# Reading a nanobody interface with an Enterococcus DUF2969 protein

Target, a DUF2969 family protein from Enterococcus: MSKKNKDIEVRIEETNRTIKGTNYVINQLSIGKKLVGEVMTLGAKEHEAFLGDEDLGSYKSVDLAIEAILLQHNLHD

Starting nanobody (VHH): QLQLVESGGGLVQAGGSMRLSCAASRNIADYSVGWHRQAPGKQRELVAKIYGGDIYYADSVKGRFTISRDNTKNTVYLQMNSLKVEDTAVYYCAAFGGSELVLYWGQGTQVTVSS

This is the structural model for those sequences.
Amino acid sequence: MSKKNKDIEVRIEETNRTIKGTNYVINQLSIGKKLVGEVMTLGAKEHEAFLGDEDLGSYKSVDLAIEAILLQHNLHD
Amino acid sequence: QLQLVESGGGLVQAGGSMRLSCAASRNIADYSVGWHRQAPGKQRELVAKIYGGDIYYADSVKGRFTISRDNTKNTVYLQMNSLKVEDTAVYYCAAFGGSELVLYWGQGTQVTVSS
């Protein structure tokens, strides 16, 4: 019998945000129905990860930024 | 569903060596795989991670620990040398990747370093 014990599943929605005339791709992360964080793409290898208001730093891929958010989320929960 | 099983933990004298294994139930070549540890009364911390050609080590283990992977065996290793009492913790394997968008955890293996 297999189950998702300790595992964290996330939904990703891509949107856009314009800041001072520059458009940024945003990947918004939800667990269940709760928005938990987002990834702001600043460049091809520069993706800033946020857990709520907490800035977790820059990552070389969106996947690594998502992983960082999930890892930090697991620590706070 | 991906299952991760850690092995290789146990009791070792300070200054000794130990190798941990994380066996995955299926192919993890495209996954970020990391070793985390949790000492009593502390938060779980990332120790080492491997993703493609990129490897990360926490400052506290640089030069002493080596992460590697064998994709033909779906296994990631952590070679721990020059062990210190402060390395005592439960060590967990974690994997993230593929199209699943799920962070998977193993159940952990205890490492105890005695002086």
């Amino acid at each position: 019998m297999s189950k998702k014990n300790k595992d964290i599943e996330v939904r990703i929605e891509e949107t856009n945000r314009t800041i001072k005339g520059t458009n940024y791709v945003i990947n918004q992360l939800s667990i269940g129905k709760k928005l938990v964080g987002e990834v702001m793409t600043l460049g091809a290898k520069e993706h800033e990860a946020f857990l709520g208001d907490e800035d977790l730093g820059s990552y070389k891929s969106v996947d690594l930024a998502i992983e960082a958010i999930l890892l930090q989320h697991n620590l706070h929960d | 569903q991906l299952q991760l099983v850690e092995s290789g933990g146990g009791l070792v004298q300070a200054g000794g060596s130990m190798r941990l294994s994380c066996a995955a139930s299926r192919n993890i070549a495209d996954y970020s795989v990391g070793w985390h540890r949790q000492a009593p009364g502390k938060q779980r911390e990332l120790v080492a991670k491997i993703y493609g050609g990129d490897i990360y080590y926490a400052d506290s283990v640089k030069g002493r620990f080596t992460i590697s992977r064998d994709n033909t065996k779906n296994t990631v290793y952590l070679q721990m040398n020059s062990l210190k009492v402060e390395d005592t913790a439960v060590y967990y394997c974690a994997a993230f990747g593929g199209s699943e968008l799920v962070l998977y955890w193993g159940q952990g293996t205890q490492v105890t370093v005695s002086s």

The site has two neighboring parts. One is a target strand, Ile8 to Ile12, with the loop leading into it. The other is a target helix, where Leu64, Ile66, Leu70 and Leu71 form a hydrophobic surface alongside the acidic Asp63 and Glu67. All structures and binding outcomes here come from prediction, and none has been measured. Residues are numbered sequentially along each chain, without an antibody numbering scheme.

In the starting model, the binder's CDR3 runs along the strand, with Leu101 and Leu103 making backbone hydrogen bonds to target Val10 and Ile8. Binder Phe96 lies against the helix, while Ser32 in CDR1 and Lys49 in CDR2 both engage target Glu67. Binder Tyr51 covers target Leu64, and the framework residues His36 and Trp105 rest on target Leu71.

Each mutant is built on the best design so far, which I call the reference, and is compared with it.

## CDR3 positions 97 and 98, with CDR1 position 31

The predicted outcome of changing Gly97 to Thr in CDR3 is a gain in binding. Neither residue keeps a steady contact with the target, so the contacts don't explain it. Threonine allows fewer backbone conformations than glycine and may help hold the loop in shape, but that is an inference. Thr97 goes into the reference.

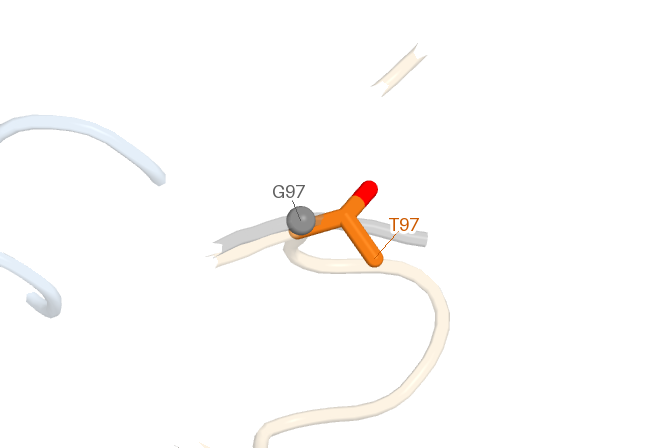
Binder Gly97 to Thr, with the old residue in gray and the new one in orange; target residues, blue in these close-ups, are too distant to appear here. These views use one predicted model apiece and draw its polar contacts as dashes; the text follows the consensus of the predictions, so the two can differ.

Next door, Gly98 to Pro is predicted to make a far worse binder. Gly98 only grazes target Asp63, whereas proline packs against it. Binder Phe96 loses its own contact with Asp63, and the backbone of binder Gly106 gains a hydrogen bond to target Asn5. That exchange hardly accounts for so large a drop. More likely, proline's constrained ring or missing backbone NH suits this part of the loop poorly. The change is dropped.

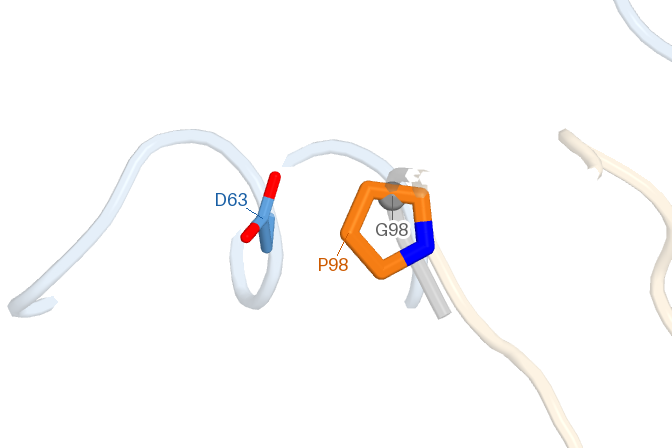
Binder Gly98 to Pro, shown with target Asp63.

With Tyr31 to Asp in CDR1 and Gly98 to Ile in CDR3 made together, modelled binding improves. Position 31 has no steady target contact before or after. Ile98 packs against target Asp63, as proline does, but keeps an ordinary backbone. Elsewhere, binder Tyr51 gains a hydrogen bond to Asp63, and framework Arg44 settles against target Leu75. Some packing is lost: binder Phe96 with target Asp63, binder Leu101 with target Val10, and binder Leu103 with target Ile8.

It is tempting to credit the isoleucine because it touches the target, but neither change is tested alone. Both are carried forward.

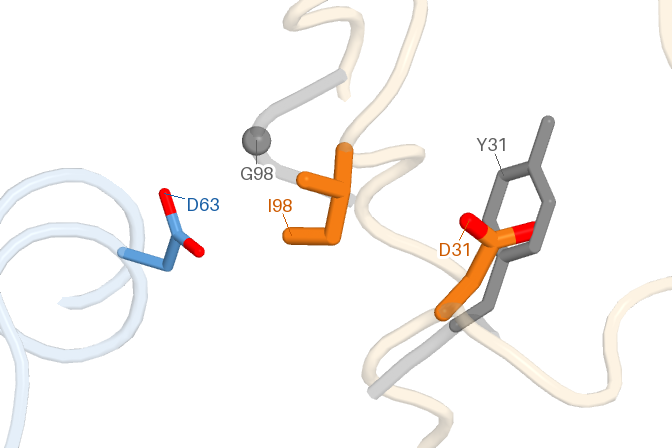
Binder Gly98 to Ile and Tyr31 to Asp, shown with target Asp63.

## Charged side chains near the helix and strand

Lys49 to Arg in CDR2 comes out of the prediction as a probable improvement. Lysine packs against target Glu67 and forms a salt bridge with it. Arginine gives up those contacts and lies against target Leu64, while binder Phe96 and Leu101 both pick up packing with target Val10.

Arginine's flat guanidinium group can cover a nonpolar side chain while keeping a positive charge near an acidic helix. My reading is that better packing across the interface outweighs the lost salt bridge. Arg49 joins the reference.

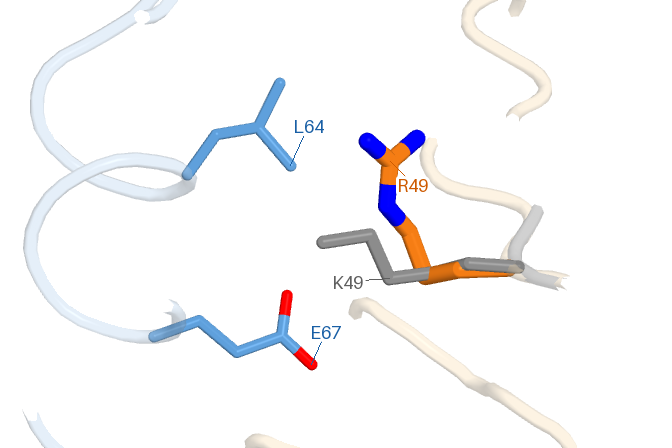
Binder Lys49 to Arg, with target Leu64 and Glu67.

For Glu100 to Lys in CDR3, computed affinity falls sharply. Both side chains merely brush target Glu9, and simple charge matching would favor lysine there, so the local contacts offer no explanation. Farther away, binder Arg44 loses its hydrogen bond to target Asn74, which bonds to binder Trp105 instead. Binder Tyr51 and Phe96 also lose their packing with target Asp63 and Val10, respectively. The effect may be indirect, and Glu100 stays.

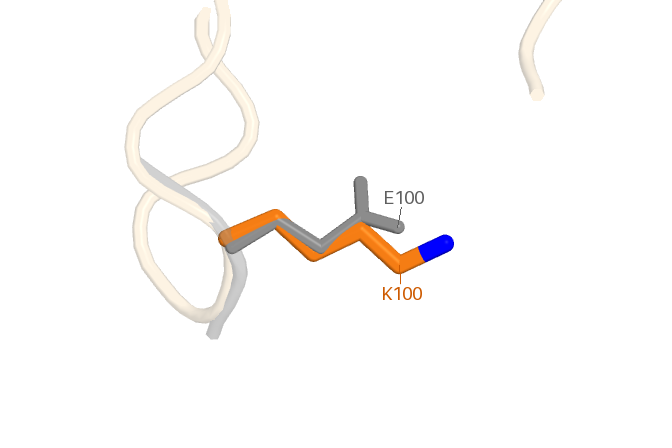
Binder Glu100 to Lys, with no target residue near enough to draw.

## The helix face around target Glu67

For Phe96 to Leu in CDR3, the predicted change in binding is a large decrease. In the reference, the phenylalanine ring touches target Val10 on the strand and Ile66, Glu67 and Leu70 on the helix, bridging the two halves of the site. With leucine, the binder cannot be placed reliably on the target. Leucine is hydrophobic too, but presumably lacks the reach and flat surface to fill this space. Phe96 is kept.

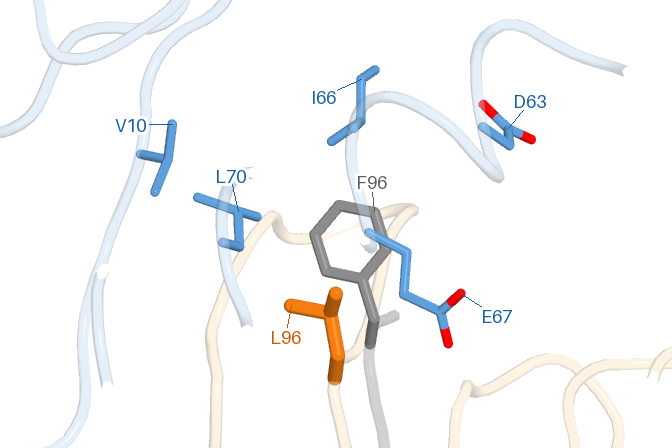
Binder Phe96 to Leu, among target Val10, Asp63, Ile66, Glu67 and Leu70.

The expected result of Ser32 to Gly in CDR1 is a large loss of binding. Serine hydrogen bonds to target Glu67. Glycine makes that bond through its backbone, and the binder shifts on the target. Binder His36 gains a hydrogen bond to the backbone of target Leu71, and binder Leu46 meets target Gln72. Binder Arg44 now bonds to target Asn74 through its backbone and leaves Leu75, while binder Arg49 comes off target Leu64.

The serine hydroxyl seems to reach Glu67 from a distance that suits the rest of the interface, and the new contacts apparently don't compensate for its removal. Ser32 remains.

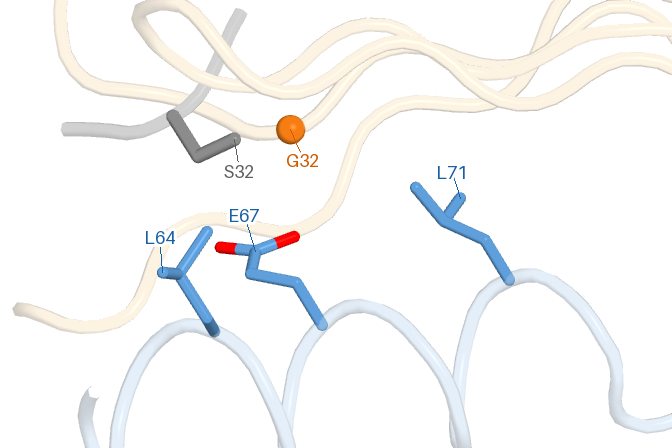
Binder Ser32 to Gly, with target Leu64, Glu67 and Leu71.

## The strand at target Val10

Leu101 to Asn in CDR3 is probably a neutral change, going by the prediction. Leucine makes a backbone-to-backbone hydrogen bond with target Val10 and packs against Val10 and Ile12. Asparagine keeps both interactions with Val10 and loses the one with Ile12. This suggests that a hydrophobic side chain is optional here. With no gain, the reference keeps Leu101.

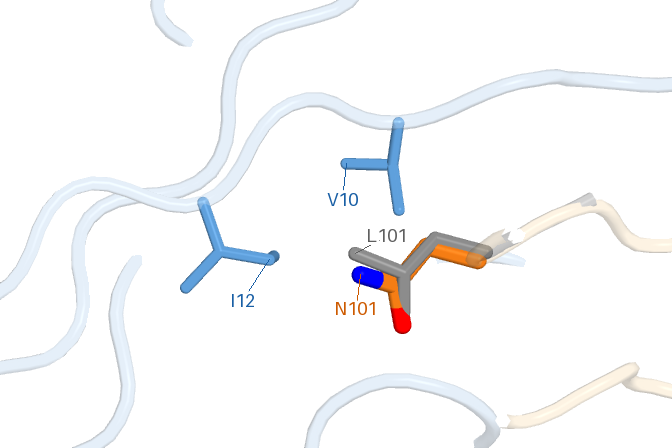
Binder Leu101 to Asn, beside target Val10 and Ile12.

With Leu101 to Val, predicted binding is badly impaired. Valine still touches target Val10 and Ile12, but the backbone hydrogen bond is gone. Binder Phe96 also loses target Val10, and binder Arg44 loses its hydrogen bonds to target Asn5 and Asn74.

Set beside the asparagine mutant, this implies that backbone pairing matters more than hydrophobicity at this position. Valine normally suits strands, but it branches closer to the backbone than leucine or asparagine and may crowd this particular pairing. It is not adopted.

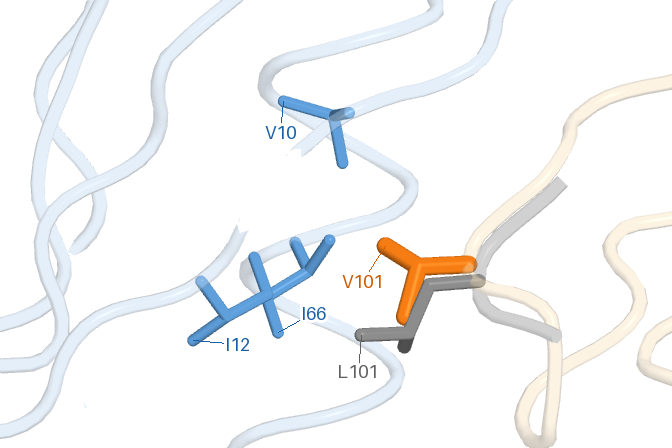
Binder Leu101 to Val, beside target Val10, Ile12 and Ile66.

## Along the helix from target Glu67 to Leu71

Ser32 to Tyr, back in CDR1, is modelled as a severe impairment. The small side chain that hydrogen bonds to target Glu67 becomes a bulky ring, and no dependable bound arrangement emerges. Tyrosine also has a hydroxyl, but carries it much farther out. Together with the glycine result, this points to a position that needs a short polar side chain. The reference is unchanged.

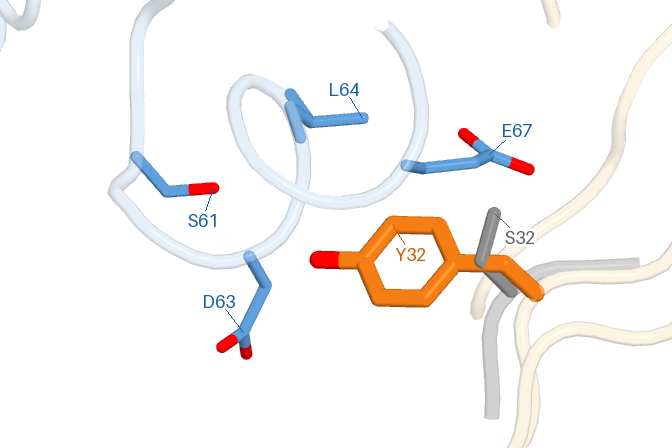
Binder Ser32 to Tyr, with target Ser61, Asp63, Leu64 and Glu67.

The Leu103 to Tyr mutant's computed affinity drops steeply. This CDR3 leucine does two jobs: its backbone pairs with target Ile8, and its side chain sits against target Leu70 and Leu71. The tyrosine model is too uncertain to read contacts from. A larger, stiffer side chain with a polar tip probably cannot fit against the helix while its backbone stays on the strand. Leu103 is retained.

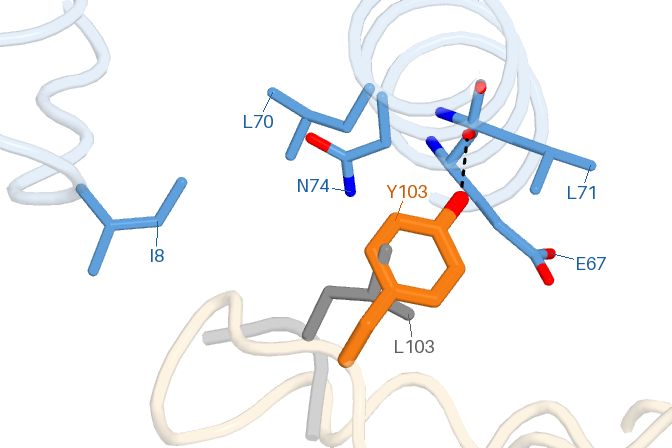
Binder Leu103 to Tyr, among target Ile8, Glu67, Leu70, Leu71 and Asn74.

For Leu103 to Lys, the prediction is a large decrease in binding. Again there is no trustworthy placement of the binder. Although target Glu67 is nearby, lysine would bring a charge to the nonpolar patch formed by target Leu70 and Leu71, where shedding its water is likely to be costly. This mutant is set aside.

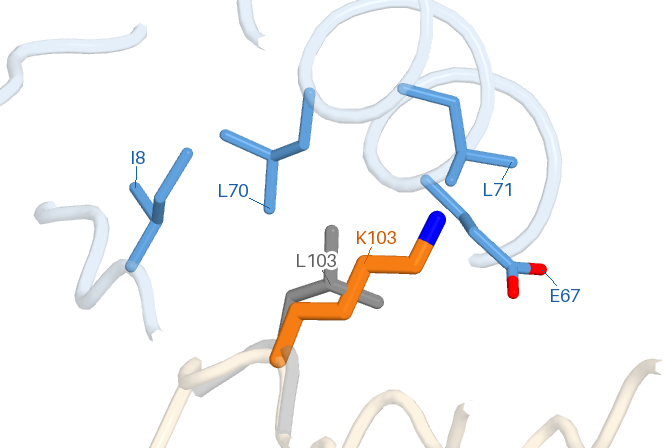
Binder Leu103 to Lys, overlaid on the reference pose with target Ile8, Glu67, Leu70 and Leu71.

## CDR2 near target Leu64, and CDR3 near target Glu9

The computed outcome of Asp54 to Ile in CDR2 is no real change in binding. Aspartate forms a salt bridge with target Lys60, whereas isoleucine packs against Lys60 and Leu64. A lysine offers both a charged tip and a hydrocarbon stem, so one kind of contact plausibly substitutes for the other. Asp54 stays in the reference.

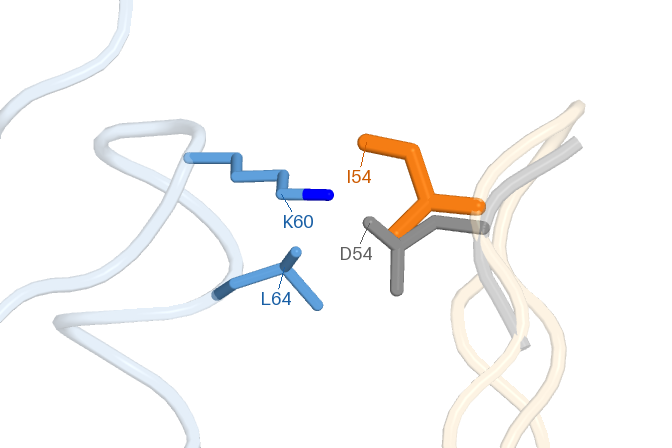
Binder Asp54 to Ile, with target Lys60 and Leu64.

Combining Arg49 to Phe in CDR2 with Val102 to Trp in CDR3 is expected to give a much worse binder. In the reference, Arg49 rests on target Leu64 and Val102 on target Glu9. The double mutant finds no convincing position on the target. Losing a positive charge near the acidic helix could be responsible, as could adding a large ring beside the strand, and this mutant cannot separate the two. Neither change is kept.

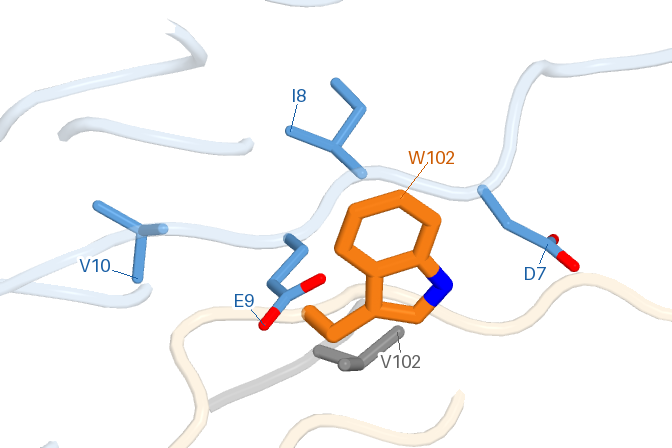
Binder Val102 to Trp, overlaid on the reference pose with target Asp7, Ile8, Glu9 and Val10.

## Where the strand meets the helix

With Phe96 to Tyr, modelled binding is strongly impaired. The ring still lies against target Ile66, Glu67 and Leu70, but no longer contacts Val10. The only chemical difference is a hydroxyl, which may be hard to accommodate in the nonpolar junction of strand and helix. Taken with the leucine mutant, it suggests that this position needs both the ring's size and its nonpolar edge. The reference keeps phenylalanine.

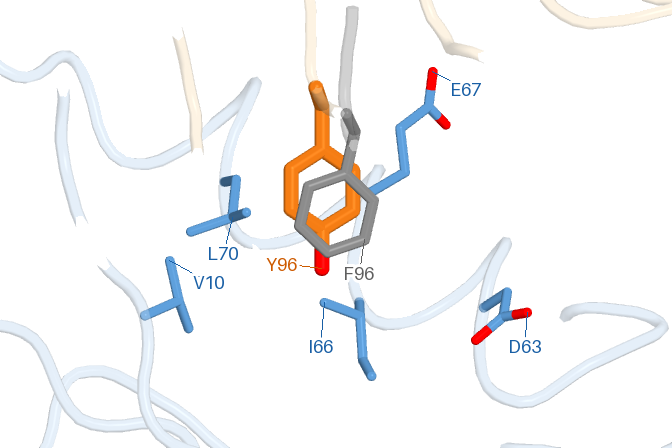
Binder Phe96 to Tyr, among target Val10, Asp63, Ile66, Glu67 and Leu70.

Phe96 to Pro together with Tyr104 to Phe, both in CDR3, is predicted to be a major impairment. The first change removes the ring bridging strand and helix, and the second takes the hydroxyl off a residue that leans on target Asp7. The resulting complex is too uncertain to interpret. The other mutants at position 96 make proline the likelier cause, but Phe104 is never tested alone. Both changes are dropped.

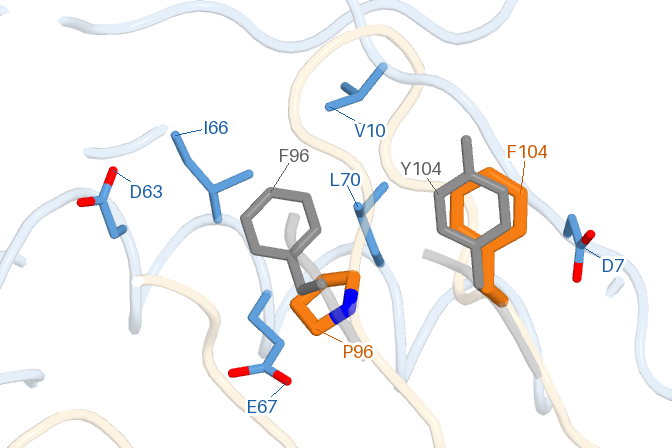
Binder Phe96 to Pro and Tyr104 to Phe, overlaid on the reference pose with target Asp7, Val10, Asp63, Ile66, Glu67 and Leu70.

The Leu103 to Ile mutant's predicted affinity decreases, though less than with tyrosine or lysine. Isoleucine keeps the packing against target Leu70 and Leu71 but loses the backbone hydrogen bond with Ile8, and the binder shifts. Binder Leu101 gains contact with target Arg11, while binder Arg44 loses its hydrogen bonds to target Asn5 and Asn74 and its packing with Leu75.

As with valine at position 101, branching next to the backbone seems to preserve hydrophobic contact at the expense of strand pairing. Leu103 stays.

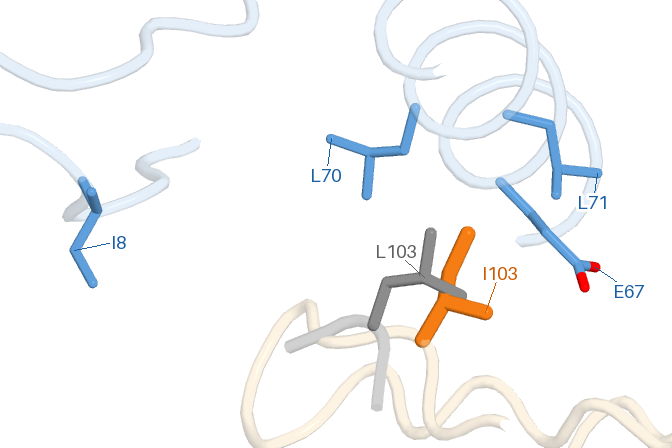
Binder Leu103 to Ile, with target Ile8, Glu67, Leu70 and Leu71.

## CDR2 position 49 and the helix

For Arg49 to Asp, the computed change in binding is a large decrease. Arginine lies against target Leu64, whereas the aspartate mutant has no well-defined binding mode. Aspartate is probably too short to cover Leu64, and it brings a negative charge toward target Glu67. That reading fits the better predictions for both lysine and arginine, which are long and positive. Arg49 is kept.

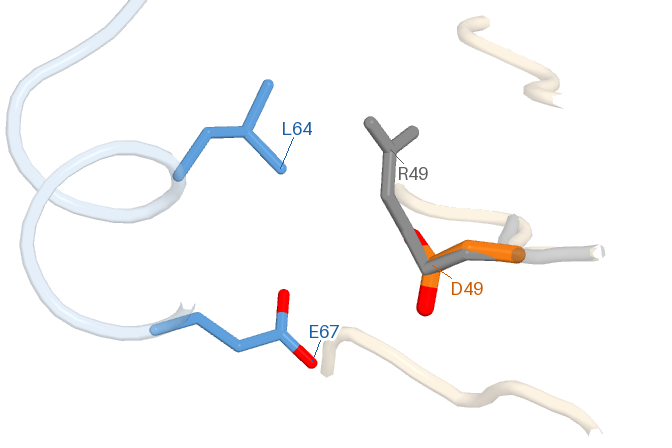
Binder Arg49 to Asp, overlaid on the reference pose with target Leu64 and Glu67.

## The whole interface

The best design of the series carries Tyr31 to Asp, Lys49 to Arg, Gly97 to Thr and Gly98 to Ile. It is predicted to bind far better than the starting nanobody, and its interface is modelled with confidence.

Final sequence: QLQLVESGGGLVQAGGSMRLSCAASRNIADDSVGWHRQAPGKQRELVARIYGGDIYYADSVKGRFTISRDNTKNTVYLQMNSLKVEDTAVYYCAAFTISELVLYWGQGTQVTVSS

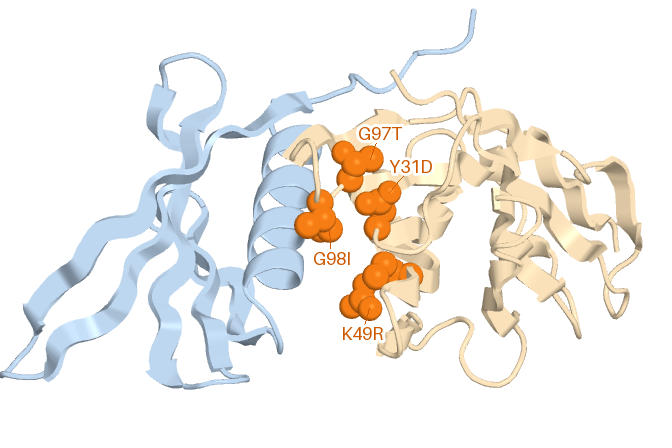
The whole final complex, with the target in pale blue, the binder in pale orange and the side chains that differ from the start as orange spheres.

The predictions favor a binder whose CDR3 pairs with the target strand while covering the adjacent helix. That means keeping the backbone hydrogen bonds from binder positions 101 and 103 to target Val10 and Ile8. Position 103 does best with leucine against target Leu70 and Leu71, while position 101 accepts leucine or asparagine. Position 96 calls for phenylalanine to span strand and helix.

Around that core, the models prefer a small serine at binder position 32 to reach target Glu67, and a long, positive arginine at 49 over target Leu64. They also favor binder Thr97, and Ile98 together with Asp31. Binder position 54 can meet target Lys60 with either a salt bridge or nonpolar packing.

The binder changes they disfavor are beta-branched residues at 101 or 103, tyrosine or lysine at 103, and even close relatives of phenylalanine at 96. For predicted binding, it is also best to avoid glycine or a bulky ring at 32, an acid at 49, proline at 98 and lysine at 100.